# Fitting a nanobody to a charged helical surface

A surface rich in lysine and glutamate poses a chemical problem: its charged groups are comfortable in water, and a binder that covers them must offer something in return. The target here, a four-helix bundle protein from Robertkochia, mixes such residues with a few nonpolar ones. Every structure and binding outcome below comes from computer prediction, with no laboratory measurement.

Target sequence: MNHLEIKSFEFSLNIVKFCKGLATEQKEYIISKQLLKSGTAIGANYREAAYAESRADFIHKMCISQKECNETIYWLDILQRSNDYDEEFQKQLKEEATVLMKLISKTILTAKRNRKAQKI

Starting nanobody: QVQLVEYGGGSVQAGGYLRLSCVASGSISSIYSTGWYRQAPGKERELVASITRYGNIAYADSVKGRFTISRDNAKNTVYLQMNSLKPEDTAVYYCAALLNDEDATFYWGQGTQVTVSS

In silico complex, binder last:
């Protein structure tokens, strides 16, 4: 079990907990739904990459995870400026998503470098 | 930069226990998570347990219920309590820190040997 797999899954669990609270305690149903979808998709797409048929396919699937991570950060940034619900948990989620983005980006760069080296 | 030093390795009989310590020094404010990894001869290094600065804990399935990770922030120390040790737990145990810096840098300790005899 690798580090990115663990971090993305635990982030998904934290997102589920936060979005549930945002919906039930703040009656915020629109951003919470979007955040839930994009936040859990990070790990879901990472797990799909484990079954990639090639290095190119792996890179493609990881780029989807990266896109979802970027969208997740966007929703968290909106919430930080529009809703003070559980501000400490919001800070935690933002840091977790940021660390995931860096790890995903490094994984993509390494995979692109190794694919290029293999073709040479 | 971050330095990690492991303590507490050794030899024990099956069913015994050990407690590992990982002491961090240097630019420790950037540490996002600290974990324990192990590598048995001829095997790949694998995650055993990790803890984030927010207290999120993960365990490998092979150690759940037997090992406990904890943290003492005042001492910049992360512990691994290893109970009900088995011969298959024999490995070099490494402490690793993941930083929330520009590059998400990993720092590693030099490792400590754990040997469990039957």
């Amino acid at each position: 079990m690798n580090h990115l797999e663990i971090k993305s899954f635990e982030f998904s669990l934290n997102i589920v907990k936060f979005c549930k609270g945002l919906a039930t305690e703040q009656k915020e149903y629109i951003i919470s739904k979007q955040l839930l979808k994009s936040g859990t998709a990070i790990g879901a797409n990472y797990r799909e990459a484990a079954y990639a048929e090639s290095r190119a396919d792996f890179i493609h699937k990881m780029c989807i995870s990266q896109k979802e991570c970027n969208e997740t950060i966007y929703w968290l940034d909106i919430l930080q400026r529009s809703n003070d619900y559980d501000e400490e948990f919001q800070k935690q989620l933002k840091e977790e998503a940021t660390v995931l983005m860096k790890l995903i980006s490094k994984t993509i760069l390494t995979a692109k470098r190794n694919r290029k080296a293999q073709k040479i | 930069q971050v330095q990690l030093v492991e303590y507490g390795g050794g030899s024990v009989q099956a069913g015994g226990y050990l407690r590992l310590s990982c002491v961090a020094s240097g630019s420790i404010s950037s540490i996002y998570s600290t974990g324990w990894y192990r590598q048995a001869p001829g095997k790949e290094r694998e995650l055993v347990a990790s803890i984030t600065r927010y207290g999120n804990i993960a365990y490998a399935d092979s150690v759940k219920g037997r090992f406990t990770i904890s943290r003492d922030n005042a001492k910049n120390t992360v512990y691994l309590q290893m109970n009900s040790l088995k011969p298959e737990d024999t490995a070099v145990y490494y402490c690793a820190a993941l930083l929330n810096d520009e590059d998400a840098t990993f720092y590693w300790g030099q490792g400590t040997q754990v040997t469990v005899s039957s």

Residues are numbered sequentially along each chain, without an antibody numbering scheme. Replacements are always in the binder, whose three variable loops are CDR1, CDR2 and CDR3. The starting nanobody is initially the best design so far.

## 1. N56K and F106Y

The binder's N56, in CDR2, hydrogen-bonds to target E96, and its F106, in CDR3, rests against target H3. Would a variant with N56K and F106Y be preferred over the starting design?

No, it is predicted to bind far worse, and no reliable pose emerges. Lysine may be too long to pair with target E96, or the tyrosine hydroxyl may fit poorly; the two effects cannot be separated.

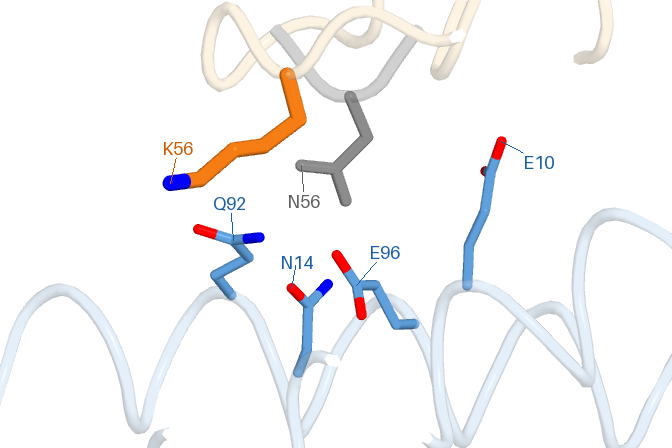
N56K near target E10, N14, Q92 and E96, with the old side chain gray, the new one orange and target residues blue. Only one of the repeated predictions is pictured each time, with dashes for its possible hydrogen bonds; a bond that most other predictions lack is treated as absent in the text.

## 2. L98K

In CDR3, L98 lies against target L103. If we introduce L98K, should we expect the binder to improve?

No, expect a steep decline, with no dependable placement on the target. The replacement probably forces a charge against a nonpolar patch flanked by the target's own lysines.

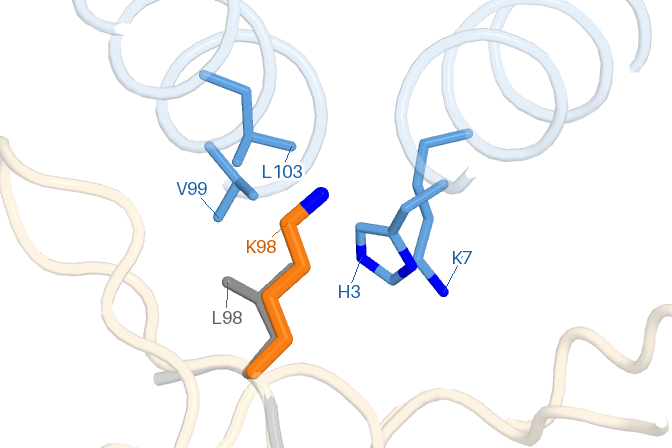
L98K overlaid on the earlier pose, with target H3, K7, V99 and L103.

## 3. S50Y and A104W

S50 in CDR2 grazes target K7. A104 in CDR3 nestles against target K102 and L103 and makes a backbone hydrogen bond to target K106. Are S50Y and A104W together neutral for binding?

No, they are predicted to be highly detrimental, and the complex becomes uncertain. Both put large rings in place of small side chains, so crowding at either site is plausible.

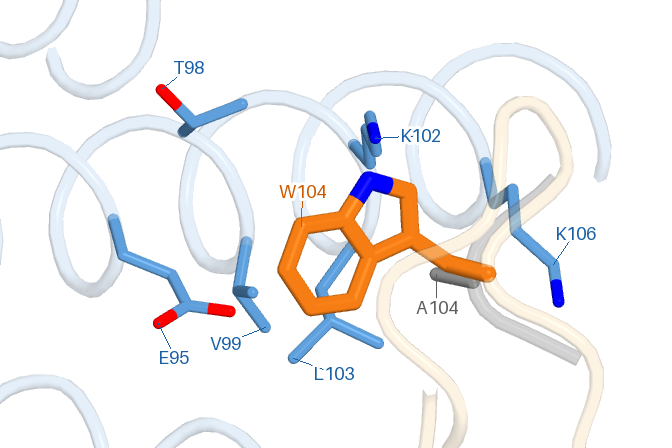
A104W overlaid on the earlier pose, with target V99, K102, L103 and K106.

## 4. S30R and N56T

S30 in CDR1 has no lasting contact with the target, while N56 hydrogen-bonds to target E96. Can I order S30R with N56T without worrying about losing binding?

Yes, binding is predicted to improve, and this variant becomes the best design so far. R30 makes no lasting contact either. T56 only brushes target E10, N14, Q92 and E96, but the binder's A58 now meets target E10. CDR2 may settle more closely, though neither replacement can be credited alone.

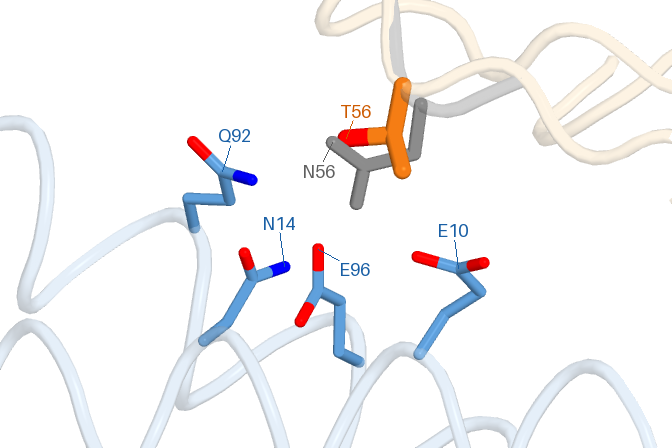
N56T with target E10, N14, Q92 and E96.

## 5. F106N

The ring of the binder's F106 sits against target H3. Does F106N sacrifice binding strength?

Yes, predicted strength falls sharply, leaving no trustworthy pose. A short polar amide probably cannot supply the broad nonpolar surface that covers the target's histidine.

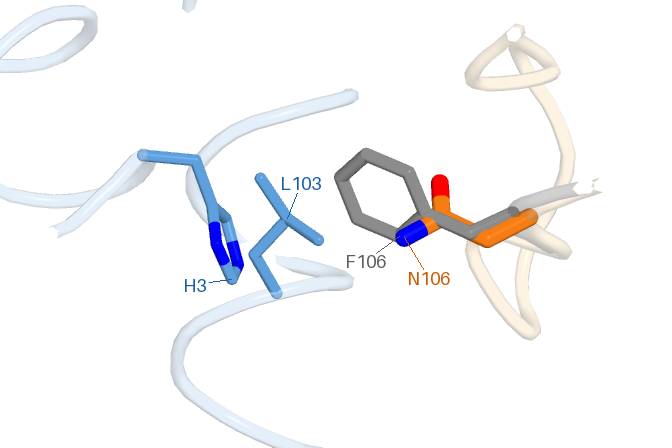
F106N overlaid on the earlier pose, with target H3 and L103.

## 6. L99D

L99 in CDR3 has no persistent target contact. Would the L99D variant be preferred over the best design so far?

No, neither is predicted to bind appreciably better, so L99 stays. D99 also makes no persistent contact, which may explain the tolerance. Elsewhere, binder L47 gains contact with target H3, while binder S33, L98 and N100 lose contacts with target K7, L103 and E95, respectively.

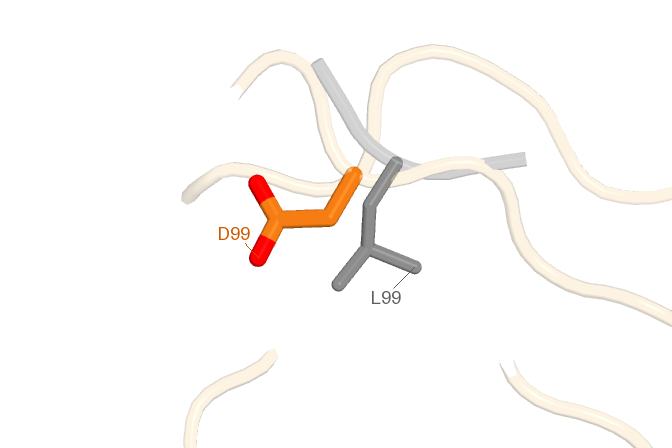
L99D, with no target residue near enough to draw.

## 7. Y32D and I57T

Y32 in CDR1 lies across target E95, E96 and V99, and I57 in CDR2 grazes target E10. If we introduce Y32D and I57T, should we expect improvement?

No, expect a decline. D32 forms a salt bridge with target K7 and still touches V99, but leaves both glutamates. T57 still only grazes target E10. Binder S33 loses its hydrogen bond to target K7, and binder R53 and N100 lose packing against target E95. The new charge pair may not repay the lost ring, though I57T could contribute.

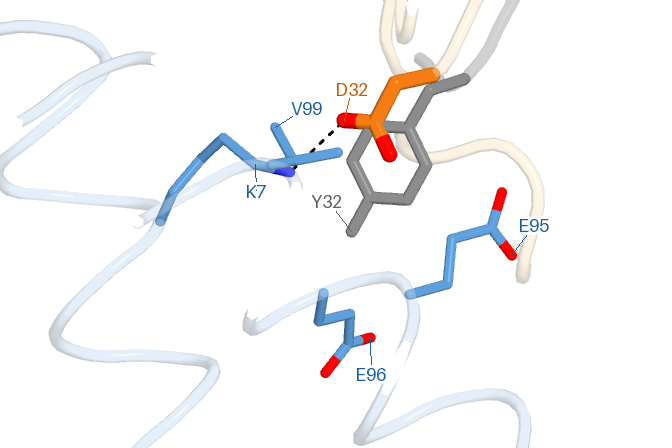
Y32D with target K7, E95, E96 and V99.

## 8. A104Q

The binder's A104 sits close to target K102 and L103, its backbone bonded to target K106. Is A104Q a neutral change for binding?

No, the predicted loss is large, and no convincing pose remains. Glutamine probably needs more room than this close approach allows, which would also fit the earlier tryptophan variant.

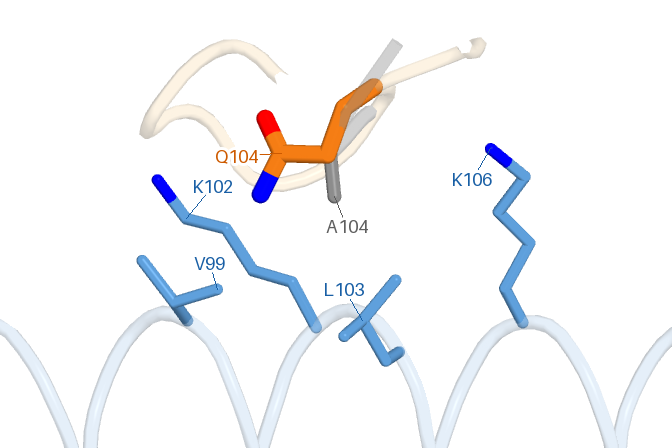
A104Q overlaid on the earlier pose, with target V99, K102, L103 and K106.

## 9. Y32H and D101A

Binder Y32 covers target E95, E96 and V99, while D101 in CDR3 makes a backbone hydrogen bond to target K102. Can I order Y32H with D101A without risking binding?

No, predicted binding drops steeply, and the placement is unreliable. Histidine is smaller and more polar than tyrosine, while alanine removes a negative charge near the target's lysines. Either could matter.

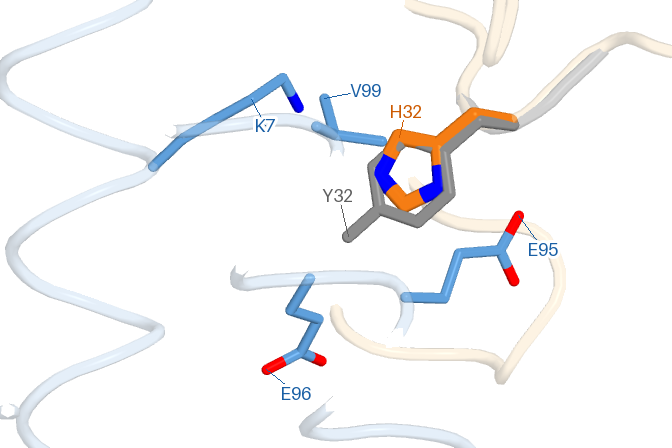
Y32H overlaid on the earlier pose, with target K7, E95, E96 and V99.

## 10. Y32F and D101S

The same binder positions contact target E95, E96 and V99 through the ring, and target K102 through the backbone. Does pairing Y32F with D101S sacrifice binding strength?

Yes, much of the predicted strength goes, along with any credible pose. Phenylalanine keeps the ring, so suspicion falls on D101S. Serine could make the same backbone bond, suggesting that aspartate matters for charge or loop shape.

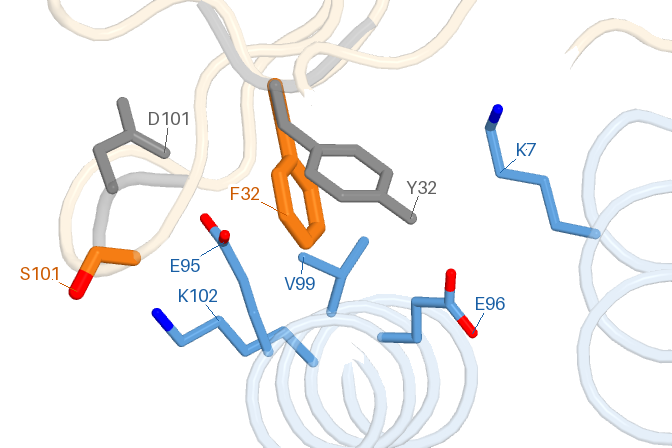
Y32F and D101S overlaid on the earlier pose, with target K7, E95, E96, V99 and K102.

## 11. A58Y

A58 in CDR2 touches target E10. Would the A58Y variant be preferred for engaging the target?

No, the two are predicted to bind about equally, and A58 stays. Y58 leans on target I6 instead, apparently trading one contact for another. Binder R30 also comes near the like-charged target K102, which might offset any gain.

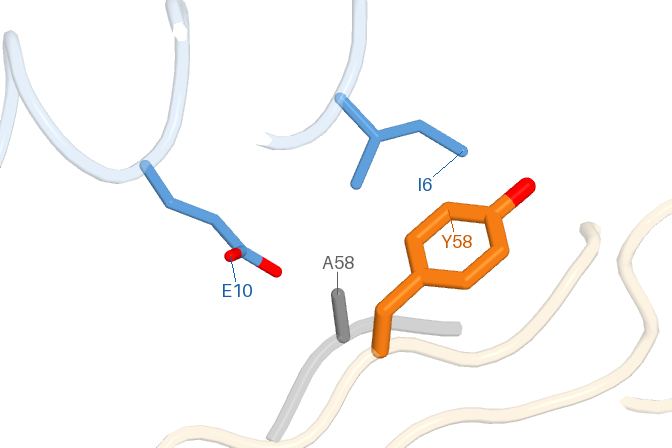
A58Y with target I6 and E10.

## 12. Y32F and F106M

Binder Y32 spans target E95, E96 and V99, and binder F106 meets target H3. If we introduce Y32F and F106M, should we expect improvement?

No, expect no meaningful change, and neither replacement is kept. F32 retains all three contacts and adds target K7, while M106 still meets target H3. The hydroxyl at binder position 32 seems dispensable, and nonpolar bulk seems sufficient at 106. This strengthens the case against D101S in variant 10.

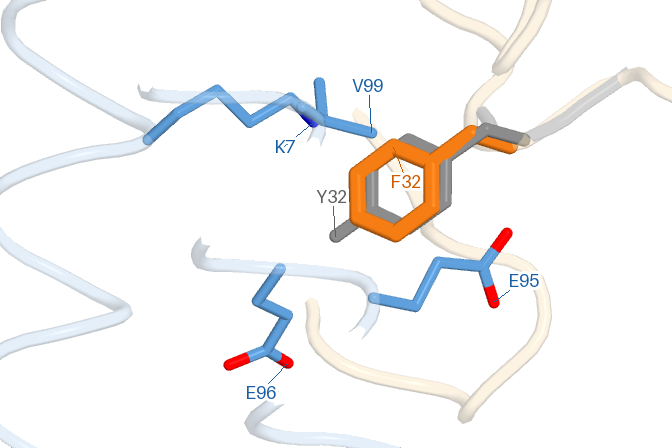
Y32F with target K7, E95, E96 and V99.

## 13. R53D and I57V

R53 in CDR2 lies against target E95 and forms a salt bridge with it, while binder I57 skims target E10. Are R53D and I57V together neutral?

No, they are predicted to be severely detrimental, with no well-defined complex. Turning attraction to target E95 into repulsion is the likelier cause, although the milder I57V is not tested alone.

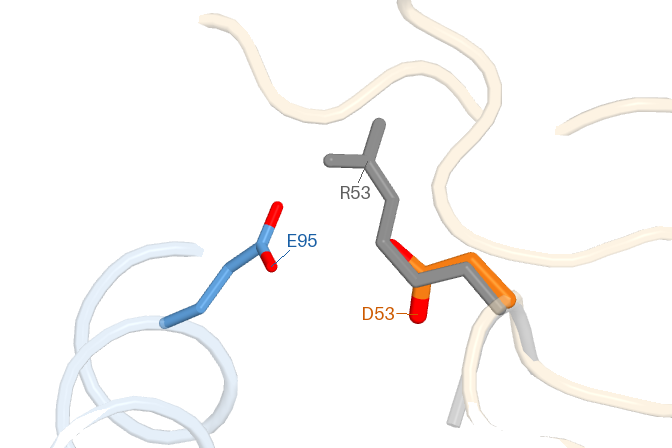
R53D overlaid on the earlier pose, with target E95.

## 14. Y54D and D103Q

Y54 in CDR2 rests on target Q92 and E95, hydrogen-bonding to the latter. D103 in CDR3 makes a backbone hydrogen bond to target K106. Can I order Y54D with D103Q without losing binding?

No, binding is expected to fall a long way, and the pose becomes doubtful. The pair swaps a ring for an acid beside target glutamates and removes an acid near a target lysine. Both could hurt.

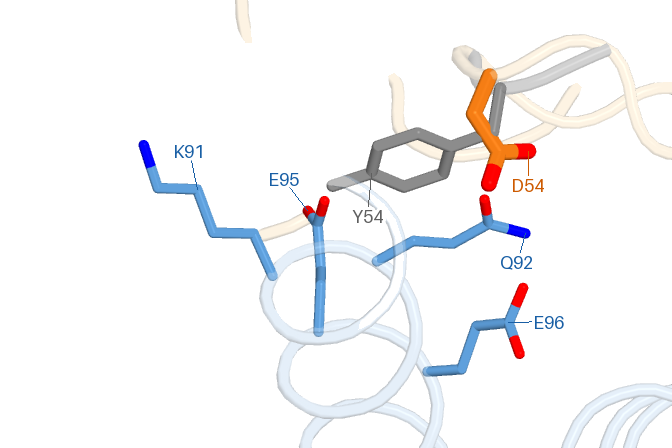
Y54D overlaid on the earlier pose, with target K91, Q92, E95 and E96.

## 15. T52N

T52 in CDR2 makes no sustained contact with the target. Does T52N sacrifice binding strength?

No, predicted strength improves greatly, and this variant becomes the best design so far. N52 hydrogen-bonds to target E96, and binder T56 now bonds to target N14 and E96. Binder L47 gains contact with target H3, while binder S33 loses its bond to target K7 and binder N100 its packing against target E95. Asparagine's amide probably reaches a carboxylate that threonine cannot, helping to organize a hydrogen-bond network.

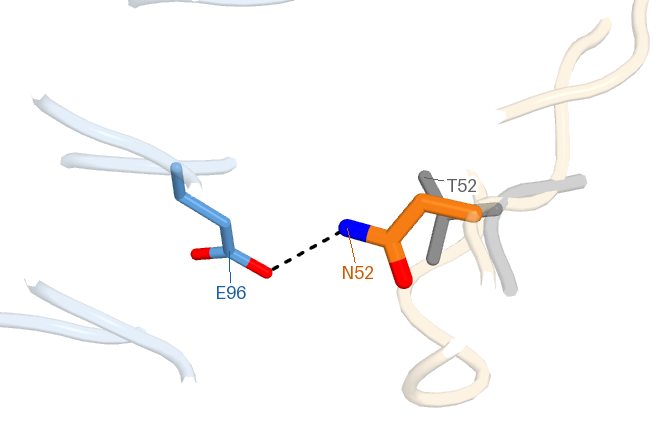
T52N with target E96.

## 16. Y32R

Binder Y32 still lies over target E95, E96 and V99. Would the Y32R variant be preferred over the best design so far?

No, it is predicted to bind far worse and finds no secure pose. Although the target's glutamates offer opposite charge, flexible arginine probably cannot replace a flat ring against their carbon chains and target V99.

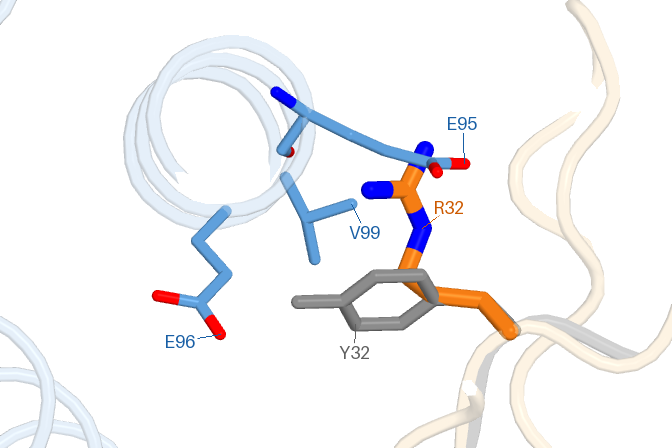
Y32R overlaid on the earlier pose, with target E95, E96 and V99.

## 17. R53Y and Y54H

Binder R53 forms a salt bridge with target E95, and binder Y54 hydrogen-bonds to that glutamate while resting on it and target Q92. If we introduce R53Y and Y54H, should we expect improvement?

No, expect a large decline and an unresolved placement. Losing the positive charge and shortening the neighboring side chain may both loosen the hold on target E95.

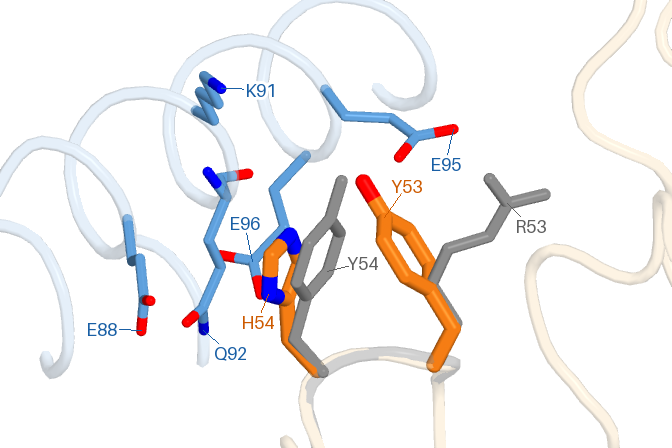
R53Y and Y54H overlaid on the earlier pose, with target E88, K91, Q92, E95 and E96.

## 18. Y54R and Y59L

Binder Y54 contacts target Q92 and E95, while Y59 in CDR2 lightly touches target I6. Are Y54R and Y59L together neutral?

No, the prediction is far worse, with no reliable complex. Arginine may not reproduce tyrosine's fit despite its complementary charge, but Y59L could also disturb the nanobody itself.

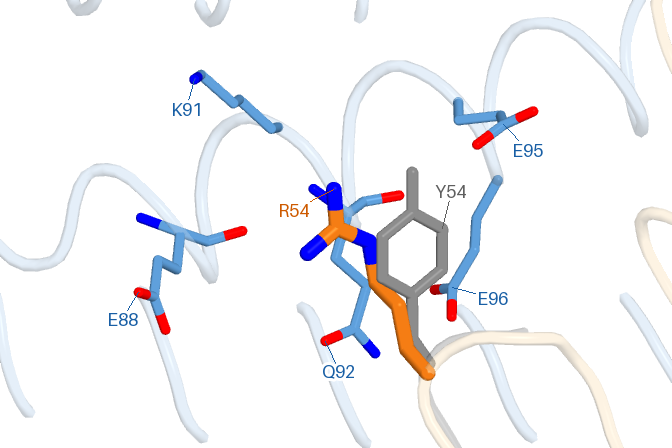
Y54R overlaid on the earlier pose, with target E88, K91, Q92, E95 and E96.

## What this target asks of a binder

The best design overall is variant 15, carrying S30R, T52N and N56T. It is predicted to bind far better than the starting nanobody, with a confidently modelled interface.

Final nanobody: QVQLVEYGGGSVQAGGYLRLSCVASGSISRIYSTGWYRQAPGKERELVASINRYGTIAYADSVKGRFTISRDNAKNTVYLQMNSLKPEDTAVYYCAALLNDEDATFYWGQGTQVTVSS

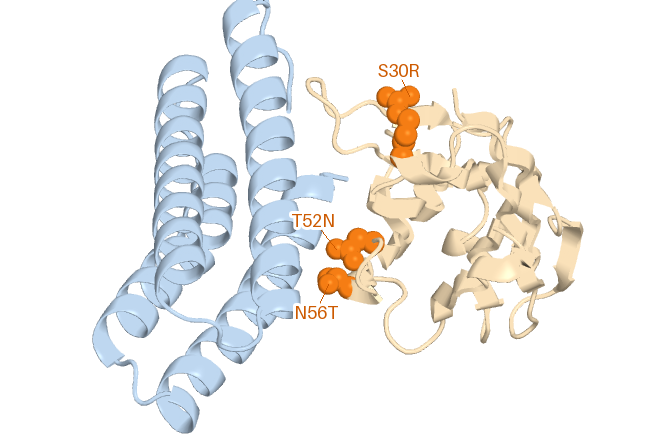
The final complex, with the target pale blue, the binder pale orange and side chains that differ from the start as orange spheres.

The predictions favor neutral hydrogen-bonding side chains around target E96: binder N52, whose benefit is isolated, and T56, which also bonds to target N14 and Q92. At target E95 they favor keeping binder R53 and Y54, though both are only ever replaced in paired changes. Binder N100 bridges target E95 and K102.

Nonpolar contact matters too. The predictions favor tyrosine or phenylalanine at binder position 32 over target V99, leucine at 98 against target L103, and phenylalanine or methionine at 106 against target H3, which the binder's framework residues Y37 and L47 also touch. They favor a small residue at binder position 104 and, less certainly, aspartates at 101 and 103 near target K102 and K106. Binder positions 58 and 99 appear more forgiving.

The predictions argue against charges at binder positions 32 and 98, bulk at 104 and a small polar residue at 106. On this surface, a nearby opposite charge does not appear to make up for a lost fit.